The target was a glutaredoxin family protein from an unclassified Caballeronia.

Target sequence: MSQSPGAPFILYGRAWCHLCEDMRAELEPIAEQFGRAILWIDIDEDPALEARYDERVPVLMLAGVELCQYRLDANAVRAALDQG

Starting minibinder sequence: GILDEMIEAILNLIFDEVPDDPEAKESFREFFEEVRDKIRRKSRKGELSKKDMEEYMHRLYDLIKKNGLSDEVIAKAESRLKKLFKHFIKKND

Structure prediction before any mutation:
Amino acid sequence: MSQSPGAPFILYGRAWCHLCEDMRAELEPIAEQFGRAILWIDIDEDPALEARYDERVPVLMLAGVELCQYRLDANAVRAALDQG
Amino acid sequence: GILDEMIEAILNLIFDEVPDDPEAKESFREFFEEVRDKIRRKSRKGELSKKDMEEYMHRLYDLIKKNGLSDEVIAKAESRLKKLFKHFIKKND
């Protein structure tokens, strides 16, 4: 398939970030249920991203909208997916 | 120097969340004494490594979970400890 049926989740995080690992693990079954990809972006690989997201990770985005920070908000995620 | 300043900033962040818990404060102080000693010894020799950082990042998380720090403090402390190690690993060059 050359296209996904919906926008991917974008998860800003970093290596050695336990909150990031927890959020990713909690998001994976939800993303799978709704057929959405998760794009992991390591902010430490880009100085502009590090400046923007440092000490704020993890940050979860869908279609340009921030859904949650630090801990997964399953209600916010499911609400965003119900609209699409 | 800068090592001491960076460690003190992290300790102050943590201590603000455990103001009435001297046992927690001592545990974090002992942990960061080990970090200071490791960095001083290995950075001077050019031997400080990513594996050293990984060891202490794991141990910091264990202490954080044991003491129930807030998510914001977890994120800040992990970021700052990683930056501390990366700063002195770069000085190996």
């Amino acid at each position: 398939m050359s296209q996904s049926p919906g926008a991917p989740f974008i998860l800003y995080g970093r290596a050695w970030c336990h909150l990031c690992e927890d959020m990713r693990a909690e998001l994976e079954p939800i993303a799978e249920q709704f057929g959405r990809a998760i794009l992991w972006i390591d902010i430490d690989e880009d100085p502009a991203l590090e400046a923007r997201y440092d000490e704020r990770v993890p940050v979860l985005m869908l279609a340009g909208v921030e859904l949650c920070q630090y801990r997964l908000d399953a209600n916010a995620v499911r609400a965003a997916l119900d609209q699409g | 120097g800068i090592l001491d300043e960076m460690i003190e900033a992290i300790l102050n962040l943590i201590f603000d969340e455990v103001p009435d818990d001297p046992e927690a404060k001592e545990s974090f102080r002992e942990f960061f004494e080990e970090v200071r000693d490791k960095i001083r010894r290995k950075s001077r020799k050019g031997e400080l490594s990513k594996k050293d950082m990984e060891e202490y990042m794991h141990r910091l998380y264990d202490l954080i979970k044991k003491n129930g720090l807030s998510d914001e403090v977890i994120a800040k402390a992990e970021s700052r400890l990683k930056k501390l190690f990366k700063h002195f690993i770069k000085k190996n060059d």

All structures and binding outcomes described here were predicted by computation, and none was measured experimentally.

## Variant 1

The substitutions p.Asp71Ile/p.Lys83Arg were made in binder helix 4. Asp71 had packed against target Leu19, Tyr70 and Arg71, forming a salt bridge with the last, and Lys83 had paired with target Asp54. The modelled interface deteriorated, so the starting sequence remained the working design. Ile71 kept the packing without the bridge, Arg83 paired with target Asp54 and Glu55, and binder Ser79 lost its hydrogen bond to Asp54. These changes did not single out a cause.

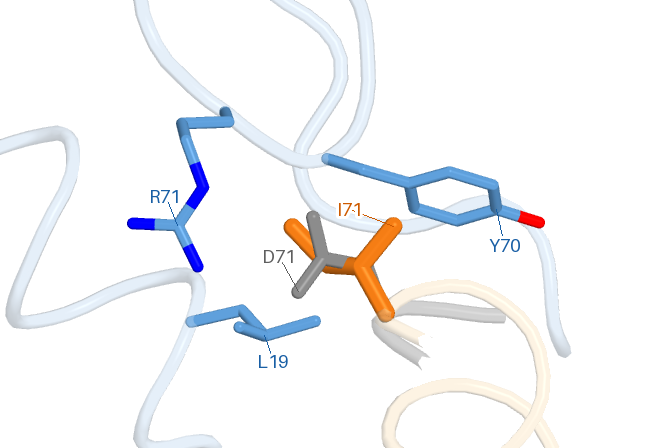
Substitution p.Asp71Ile beside target Leu19, Tyr70 and Arg71, with the old side chain gray, the new one orange and target residues blue. Here and below, any dashes link polar atoms that lie close in one sampled model; the text counts only contacts that most of the models share.

## Variant 2

In p.Tyr61Asp/p.Ser79Arg, the helix 3 tyrosine had rested on target His18, and the helix 4 serine had hydrogen-bonded to target Asp54. The modelled interface deteriorated sharply, and the pair was dropped. No reliable binding arrangement emerged. Lost aromatic packing or crowding by the much longer arginine could have been responsible.

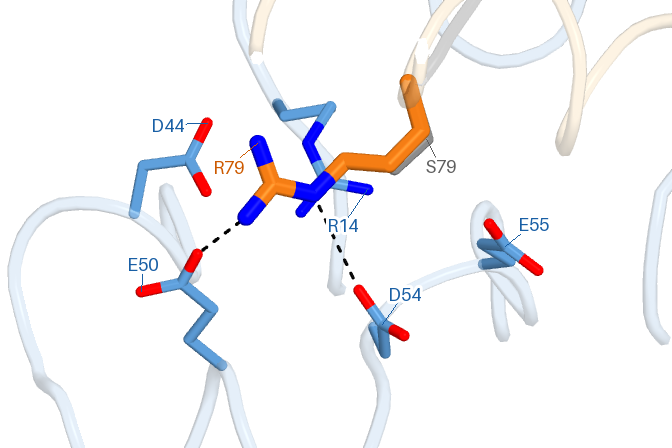
Substitution p.Ser79Arg near target Arg14, Asp54 and Glu55.

## Variant 3

Binder Glu54, which lay against target Trp16 from helix 3, was shortened by p.Glu54Ser. The modelled interface was essentially unchanged, and the working design stood. Serine kept the packing and added a hydrogen bond to Trp16, suggesting that the long acidic side chain was dispensable.

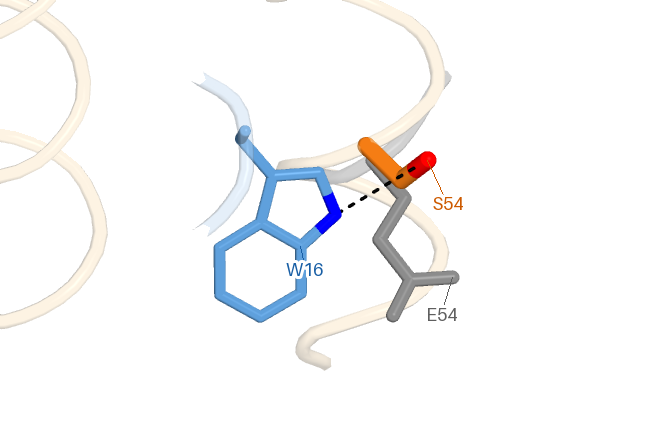
Substitution p.Glu54Ser beside target Trp16.

## Variant 4

The pair p.Glu54Ser/p.Lys91Leu altered the same neighbor of target Trp16 and a late helix 4 lysine with no persistent target contact. Neither was adopted, as the modelled interface held level. Ser54 packed on Trp16, this time without a hydrogen bond, and Leu91 was no more engaged than the lysine.

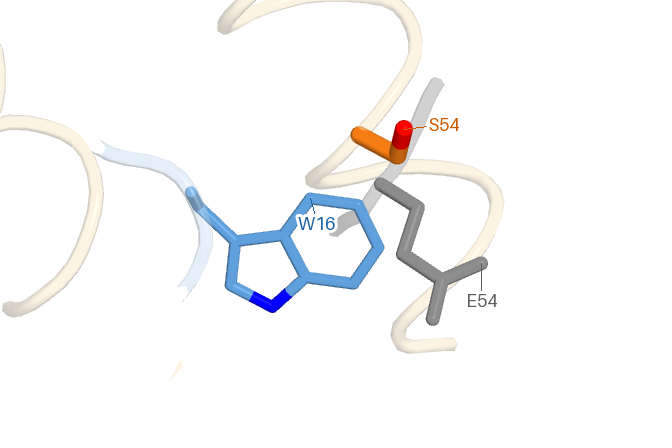
Substitution p.Glu54Ser next to target Trp16.

## Variant 5

With p.Glu54Ala/p.Lys76Tyr, the binder's glutamate on target Trp16 was replaced along with a helix 4 lysine that lay against target Glu55. A severe deterioration of the modelled interface followed, and both were discarded. The binder could not be placed with confidence. Because position 54 had tolerated a small residue, the bulky, uncharged tyrosine beside an acidic target residue was the likelier cause, although it was not tested alone.

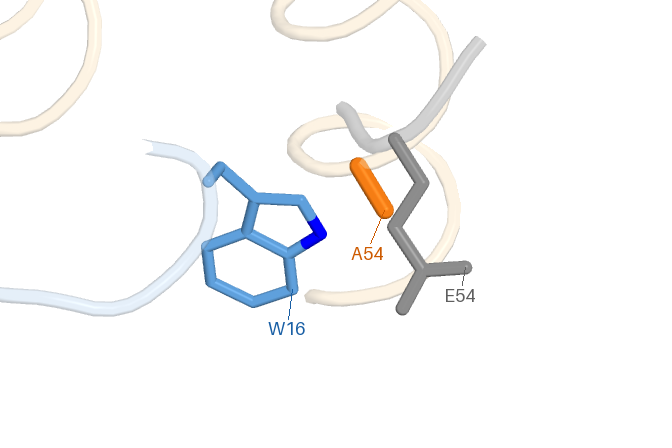
Substitution p.Glu54Ala beside target Trp16.

## Variant 6

In p.Glu54Leu/p.Lys82Arg, the binder's position 54 contact with Trp16 changed together with Lys82 of helix 4. That lysine had bridged to target Asp44 and hydrogen-bonded to the Ala15 backbone, but sat near the like-charged Arg14. The modelled interface showed no clear change, and the pair was not kept. Leu54 packed on Trp16. Arg82 gave up the lysine's bonds for packing on Arg14 and a hydrogen bond to the Trp16 backbone, probably an even exchange that left the repulsion in place.

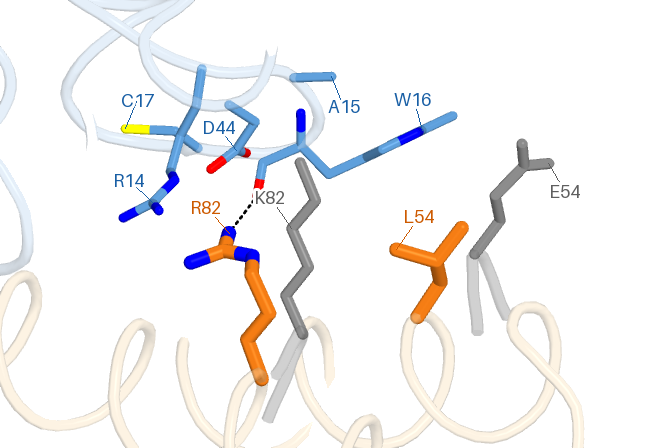
Substitutions p.Glu54Leu/p.Lys82Arg near target Arg14, Ala15, Trp16 and Asp44.

## Variant 7

Both substitutions in p.Met53Ile/p.His58Asp fell in binder helix 3, where Met53 had packed on target Trp16 and His58 had made no lasting contact. The modelled interface improved, and this variant became the working design. Ile53 stayed on Trp16, binder Lys50 joined it there, and Asp58 hydrogen-bonded to target His18. A carboxylate is a good acceptor for a histidine NH, so this bond may have helped, but the two substitutions were not separated.

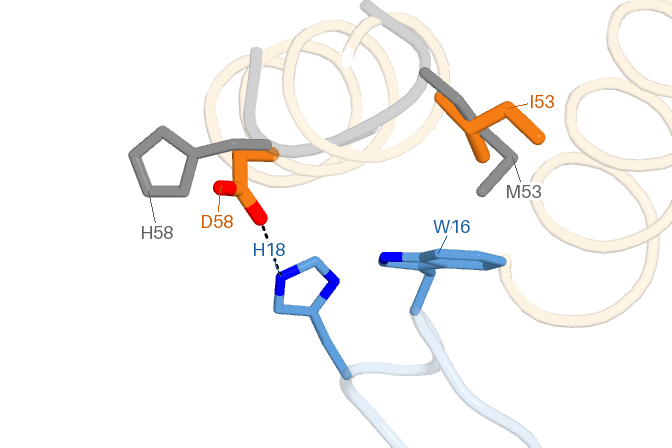
Substitutions p.Met53Ile/p.His58Asp beside target Trp16 and His18.

## Variant 8

The helix 4 substitution p.Arg80Lys replaced an arginine that both packed against and formed a salt bridge with target Glu55. It made little difference to the modelled interface and was set aside. Lysine lost the packing but retained the bridge, suggesting that the positive charge mattered more than the side chain's shape.

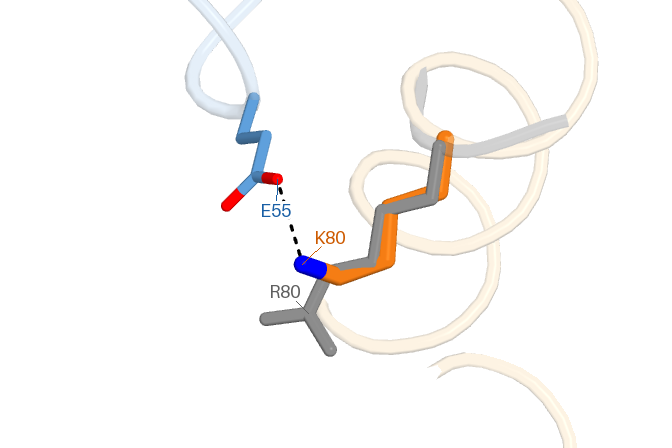
Substitution p.Arg80Lys beside target Glu55.

## Variant 9

In binder helix 3, p.Glu54Arg/p.Asp58Phe replaced the glutamate on target Trp16 and the aspartate bonded to target His18. Relative to the working design, which was retained, the modelled interface deteriorated. Arg54 and Phe58 packed on those same residues, and binder Asp71 regained contact with target Leu19. Packing may have been a poor replacement for the His18 hydrogen bond, though the added positive charge could also have contributed.

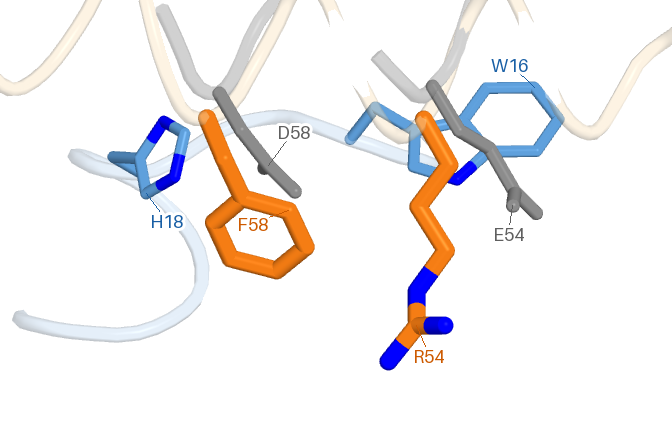
Substitutions p.Glu54Arg/p.Asp58Phe beside target Trp16 and His18.

## Variant 10

The charge reversal p.Lys50Glu affected a binder helix 3 residue that leaned on target Trp16. This single substitution improved the modelled interface and was carried forward. The glutamate still packed on Trp16, while binder Lys86 gained contact with that ring and binder Lys83 formed a salt bridge with the target's own Glu50. The benefit may have been indirect, with reduced positive charge letting the helix 4 lysines settle against the target.

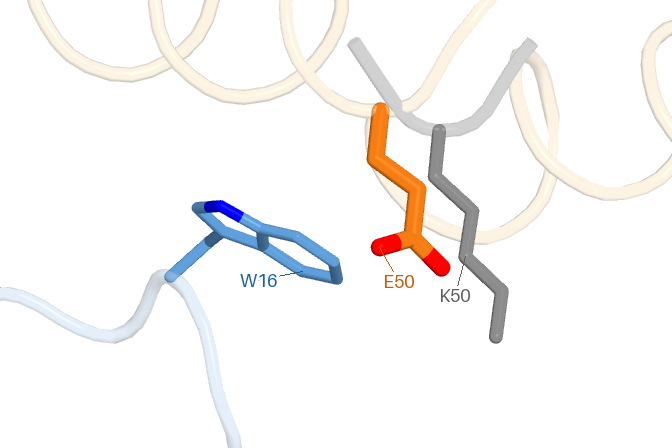
Substitution p.Lys50Glu beside target Trp16.

## Variant 11

The pair p.Glu54Ser/p.Asp71Ala shortened the binder's glutamate on target Trp16 and its aspartate that contacted target Tyr70 and bridged to Arg71. The modelled interface stayed about the same, and the working design was kept. Ser54 hydrogen-bonded to Trp16, Ala71 touched only Tyr70, and binder Lys83 moved near the like-charged target Arg14. The Arg71 salt bridge therefore appeared expendable, at least alongside Ser54.

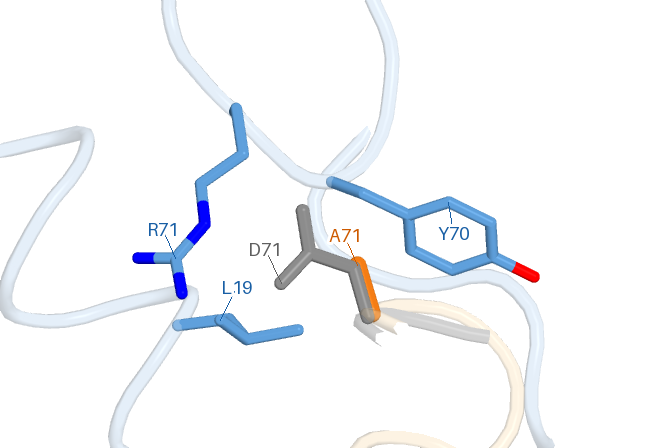
Substitution p.Asp71Ala near target Leu19, Tyr70 and Arg71.

## Variant 12

In p.Glu54Ser/p.Lys82Met, both original binder residues had packed on target Trp16, and Lys82 had also paired with target Asp44 while lying close to Arg14. An improvement in the modelled interface brought both substitutions into the working design. Ser54 hydrogen-bonded to Trp16, and Met82 packed on Arg14 and Trp16 with no bridge to Asp44. Elsewhere in the binder, Ser79 lost its bond to target Asp54 and Lys83 approached Arg14. Replacing a repelled charge with a flexible nonpolar chain plausibly helped, since Ser54 had been neutral earlier, but Met82 was not examined alone.

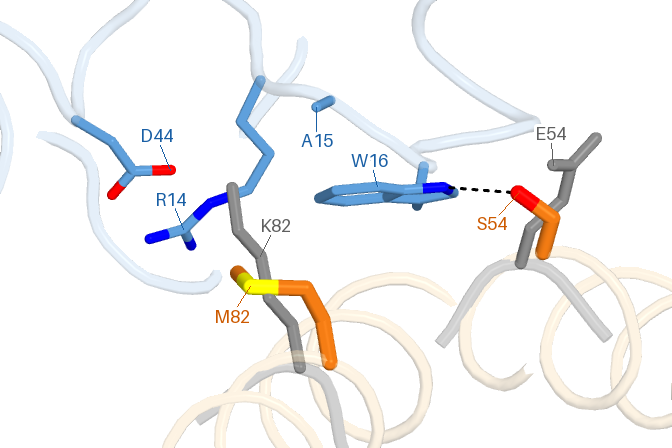
Substitutions p.Glu54Ser/p.Lys82Met near target Arg14, Ala15, Trp16 and Asp44.

## Variant 13

Two helix 4 charges were removed by p.Glu78Gln/p.Lys83Ile. Glu78 had packed on target His18 and hydrogen-bonded to its backbone and side chain, while Lys83 had bridged to target Glu50 and Asp54 near Arg14. The modelled interface deteriorated, and neither substitution was retained. Gln78 preserved both hydrogen bonds but not the packing, and Ile83 only grazed Asp54. The lost salt bridges were a likely cause, though neutralizing Glu78 may have added to it.

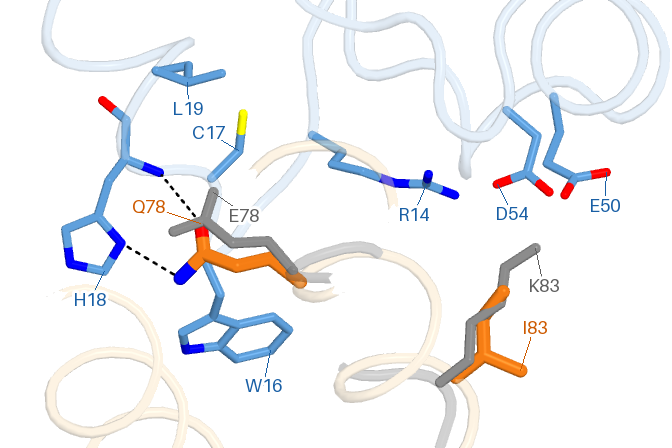
Substitutions p.Glu78Gln/p.Lys83Ile near target Arg14, His18, Glu50 and Asp54.

## Variant 14

In p.Met57Ser/p.Ser79Thr, the helix 3 methionine had packed on target Trp16, and the helix 4 serine had by then bonded to target Arg14 and rested on Glu55. With no appreciable shift in the modelled interface, the pair was left out. Ser57 only brushed Trp16 and His18, Thr79 reproduced the serine's contacts, and binder Glu78 gained packing on target Cys17. The other residues around Trp16 may have made Met57 redundant.

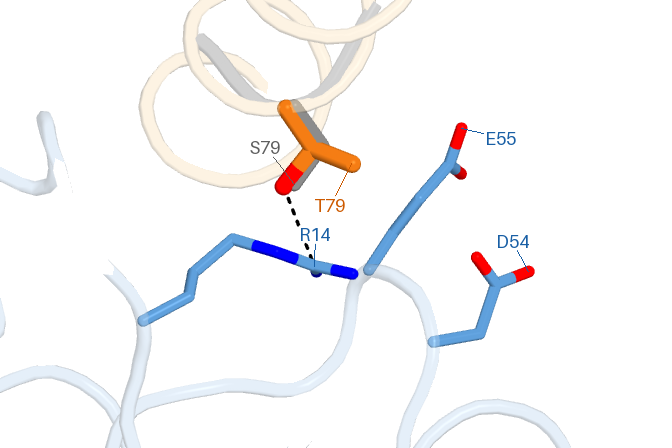
Substitution p.Ser79Thr near target Arg14, Asp54 and Glu55.

## Variant 15

The pair p.Met57Ser/p.Ala75Ser replaced the binder's methionine on target Trp16 and a helix 4 alanine on target Tyr70. The modelled interface neither improved nor deteriorated, so the working design stood. Both serines kept those contacts, Ser75 added hydrogen bonds to the backbone of target Glu55 and Val57, and binder Glu78 again reached Cys17. The new bonds may only have repaid the cost of removing water from the hydroxyl.

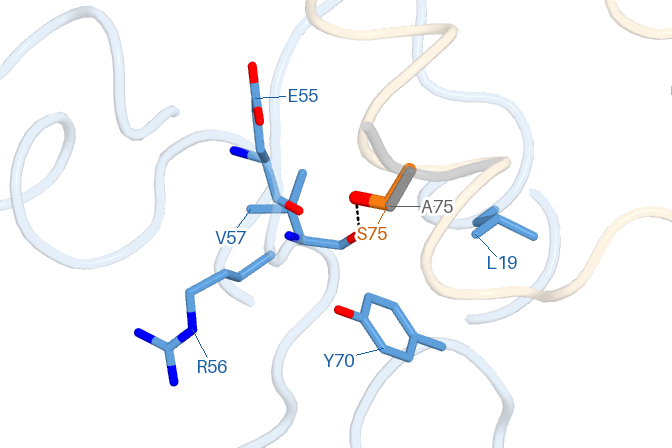
Substitution p.Ala75Ser near target Glu55, Val57 and Tyr70.

## Variant 16

On its own, p.Ser79Thr added a methyl group to the binder serine that bonded to target Arg14 and touched Glu55. The modelled interface was comparable, and the serine was kept. Thr79 packed on Glu55 without the Arg14 bond, while binder Glu78 contacted Cys17. That hydrogen bond apparently contributed little.

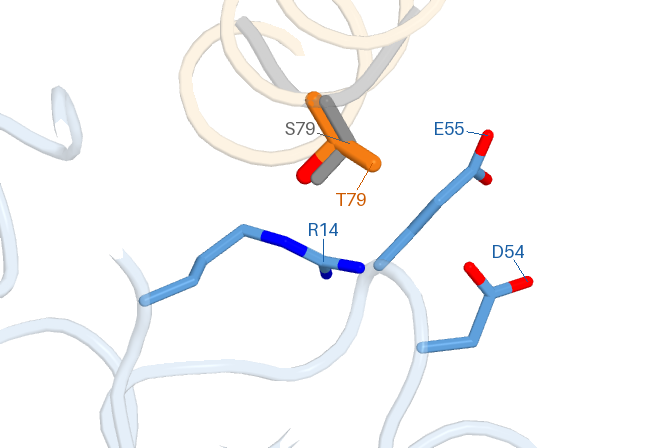
Substitution p.Ser79Thr beside target Arg14, Asp54 and Glu55.

## Variant 17

The substitutions p.Asp58Thr/p.Arg80His changed the binder's hydrogen-bond partner for target His18 and its salt-bridge partner for target Glu55. The modelled interface deteriorated markedly, and the variant was rejected. Thr58 scarcely reached His18, and the largely uncharged His80 offered Glu55 only a hydrogen bond. Binder Ser54 lost its bond to Trp16 and Glu78 its packing on His18, although Ser79 bonded to target Asp54 again. Weakening polar anchors on both helices at once probably accounted for the size of the loss.

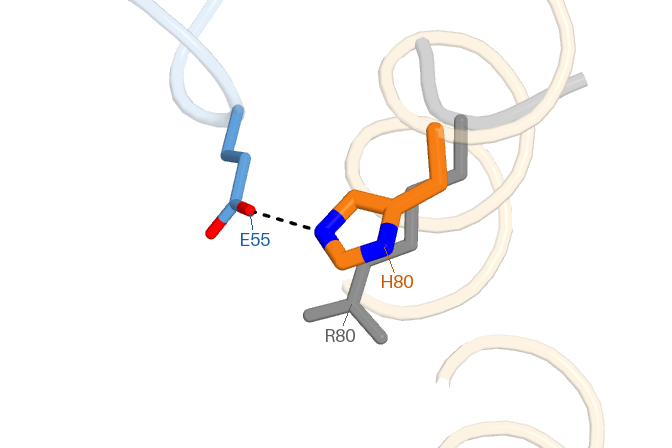
Substitution p.Arg80His beside target Glu55.

## Variant 18

Tested alone, p.Met57Ser removed the binder methionine lying on target Trp16. It left the modelled interface much as before and was not adopted. Serine made only glancing contact with Trp16 and His18, supporting the inference that bulk here was optional.

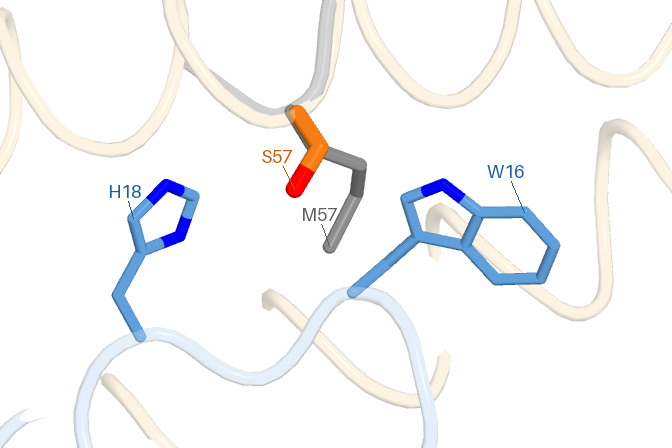
Substitution p.Met57Ser near target Trp16 and His18.

## Variant 19

The substitution p.Glu17Asp shortened a binder helix 1 residue that had no regular contact with the target. No meaningful change appeared in the modelled interface, and the working design was retained. Asp17 likewise made no contact, consistent with a position outside the binding face, although binder Glu78 picked up packing on target Cys17.

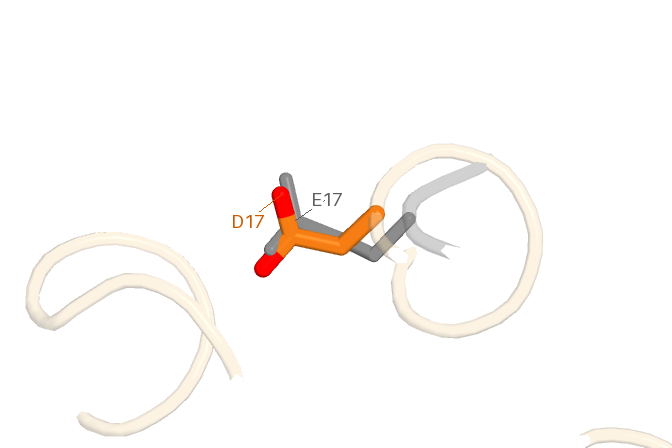
Substitution p.Glu17Asp, with no target residue close enough to be drawn.

## Final design and interface requirements

The best design was variant 12, carrying p.Lys50Glu/p.Met53Ile/p.Glu54Ser/p.His58Asp/p.Lys82Met. Its modelled interface was predicted with confidence and had improved greatly over that of the starting design.

Final sequence: GILDEMIEAILNLIFDEVPDDPEAKESFREFFEEVRDKIRRKSRKGELSEKDISEYMDRLYDLIKKNGLSDEVIAKAESRLMKLFKHFIKKND

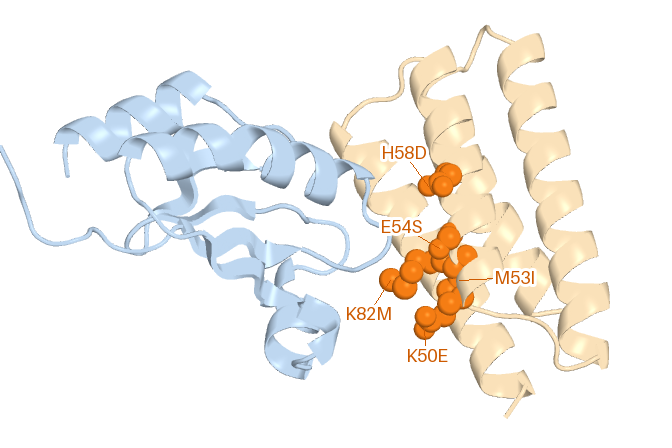
The final complex, with the target pale blue, the binder pale orange and side chains that differ from the start shown as orange spheres.

The predictions favored a binder that surrounded target Trp16 and His18 with helices 3 and 4. Around Trp16, they preferred glutamate to lysine at binder position 50 and favored Ile53 and an uncharged Met82, the last also lying against target Arg14. Those two were introduced only in pairs. Positions 54 and 57 accepted serine as readily as longer side chains. At His18, the favored arrangement comprised acidic hydrogen-bond partners at 58 and 78 and the aromatic Tyr61, which also bonded to target Asp22 in the final model.

The target's acidic patch of Glu50, Asp54 and Glu55 was best matched by Lys76, arginine or lysine at 80, and Lys83, with a small serine or threonine at 79. Near target Tyr70, positions 71 and 75 tolerated small residues. The predictions argued against positive charge at 82, loss of the acid at 58, removal of the basic side chains facing the acidic patch, and bulky replacements at 76 or 79, although each of these cautions rested on paired substitutions.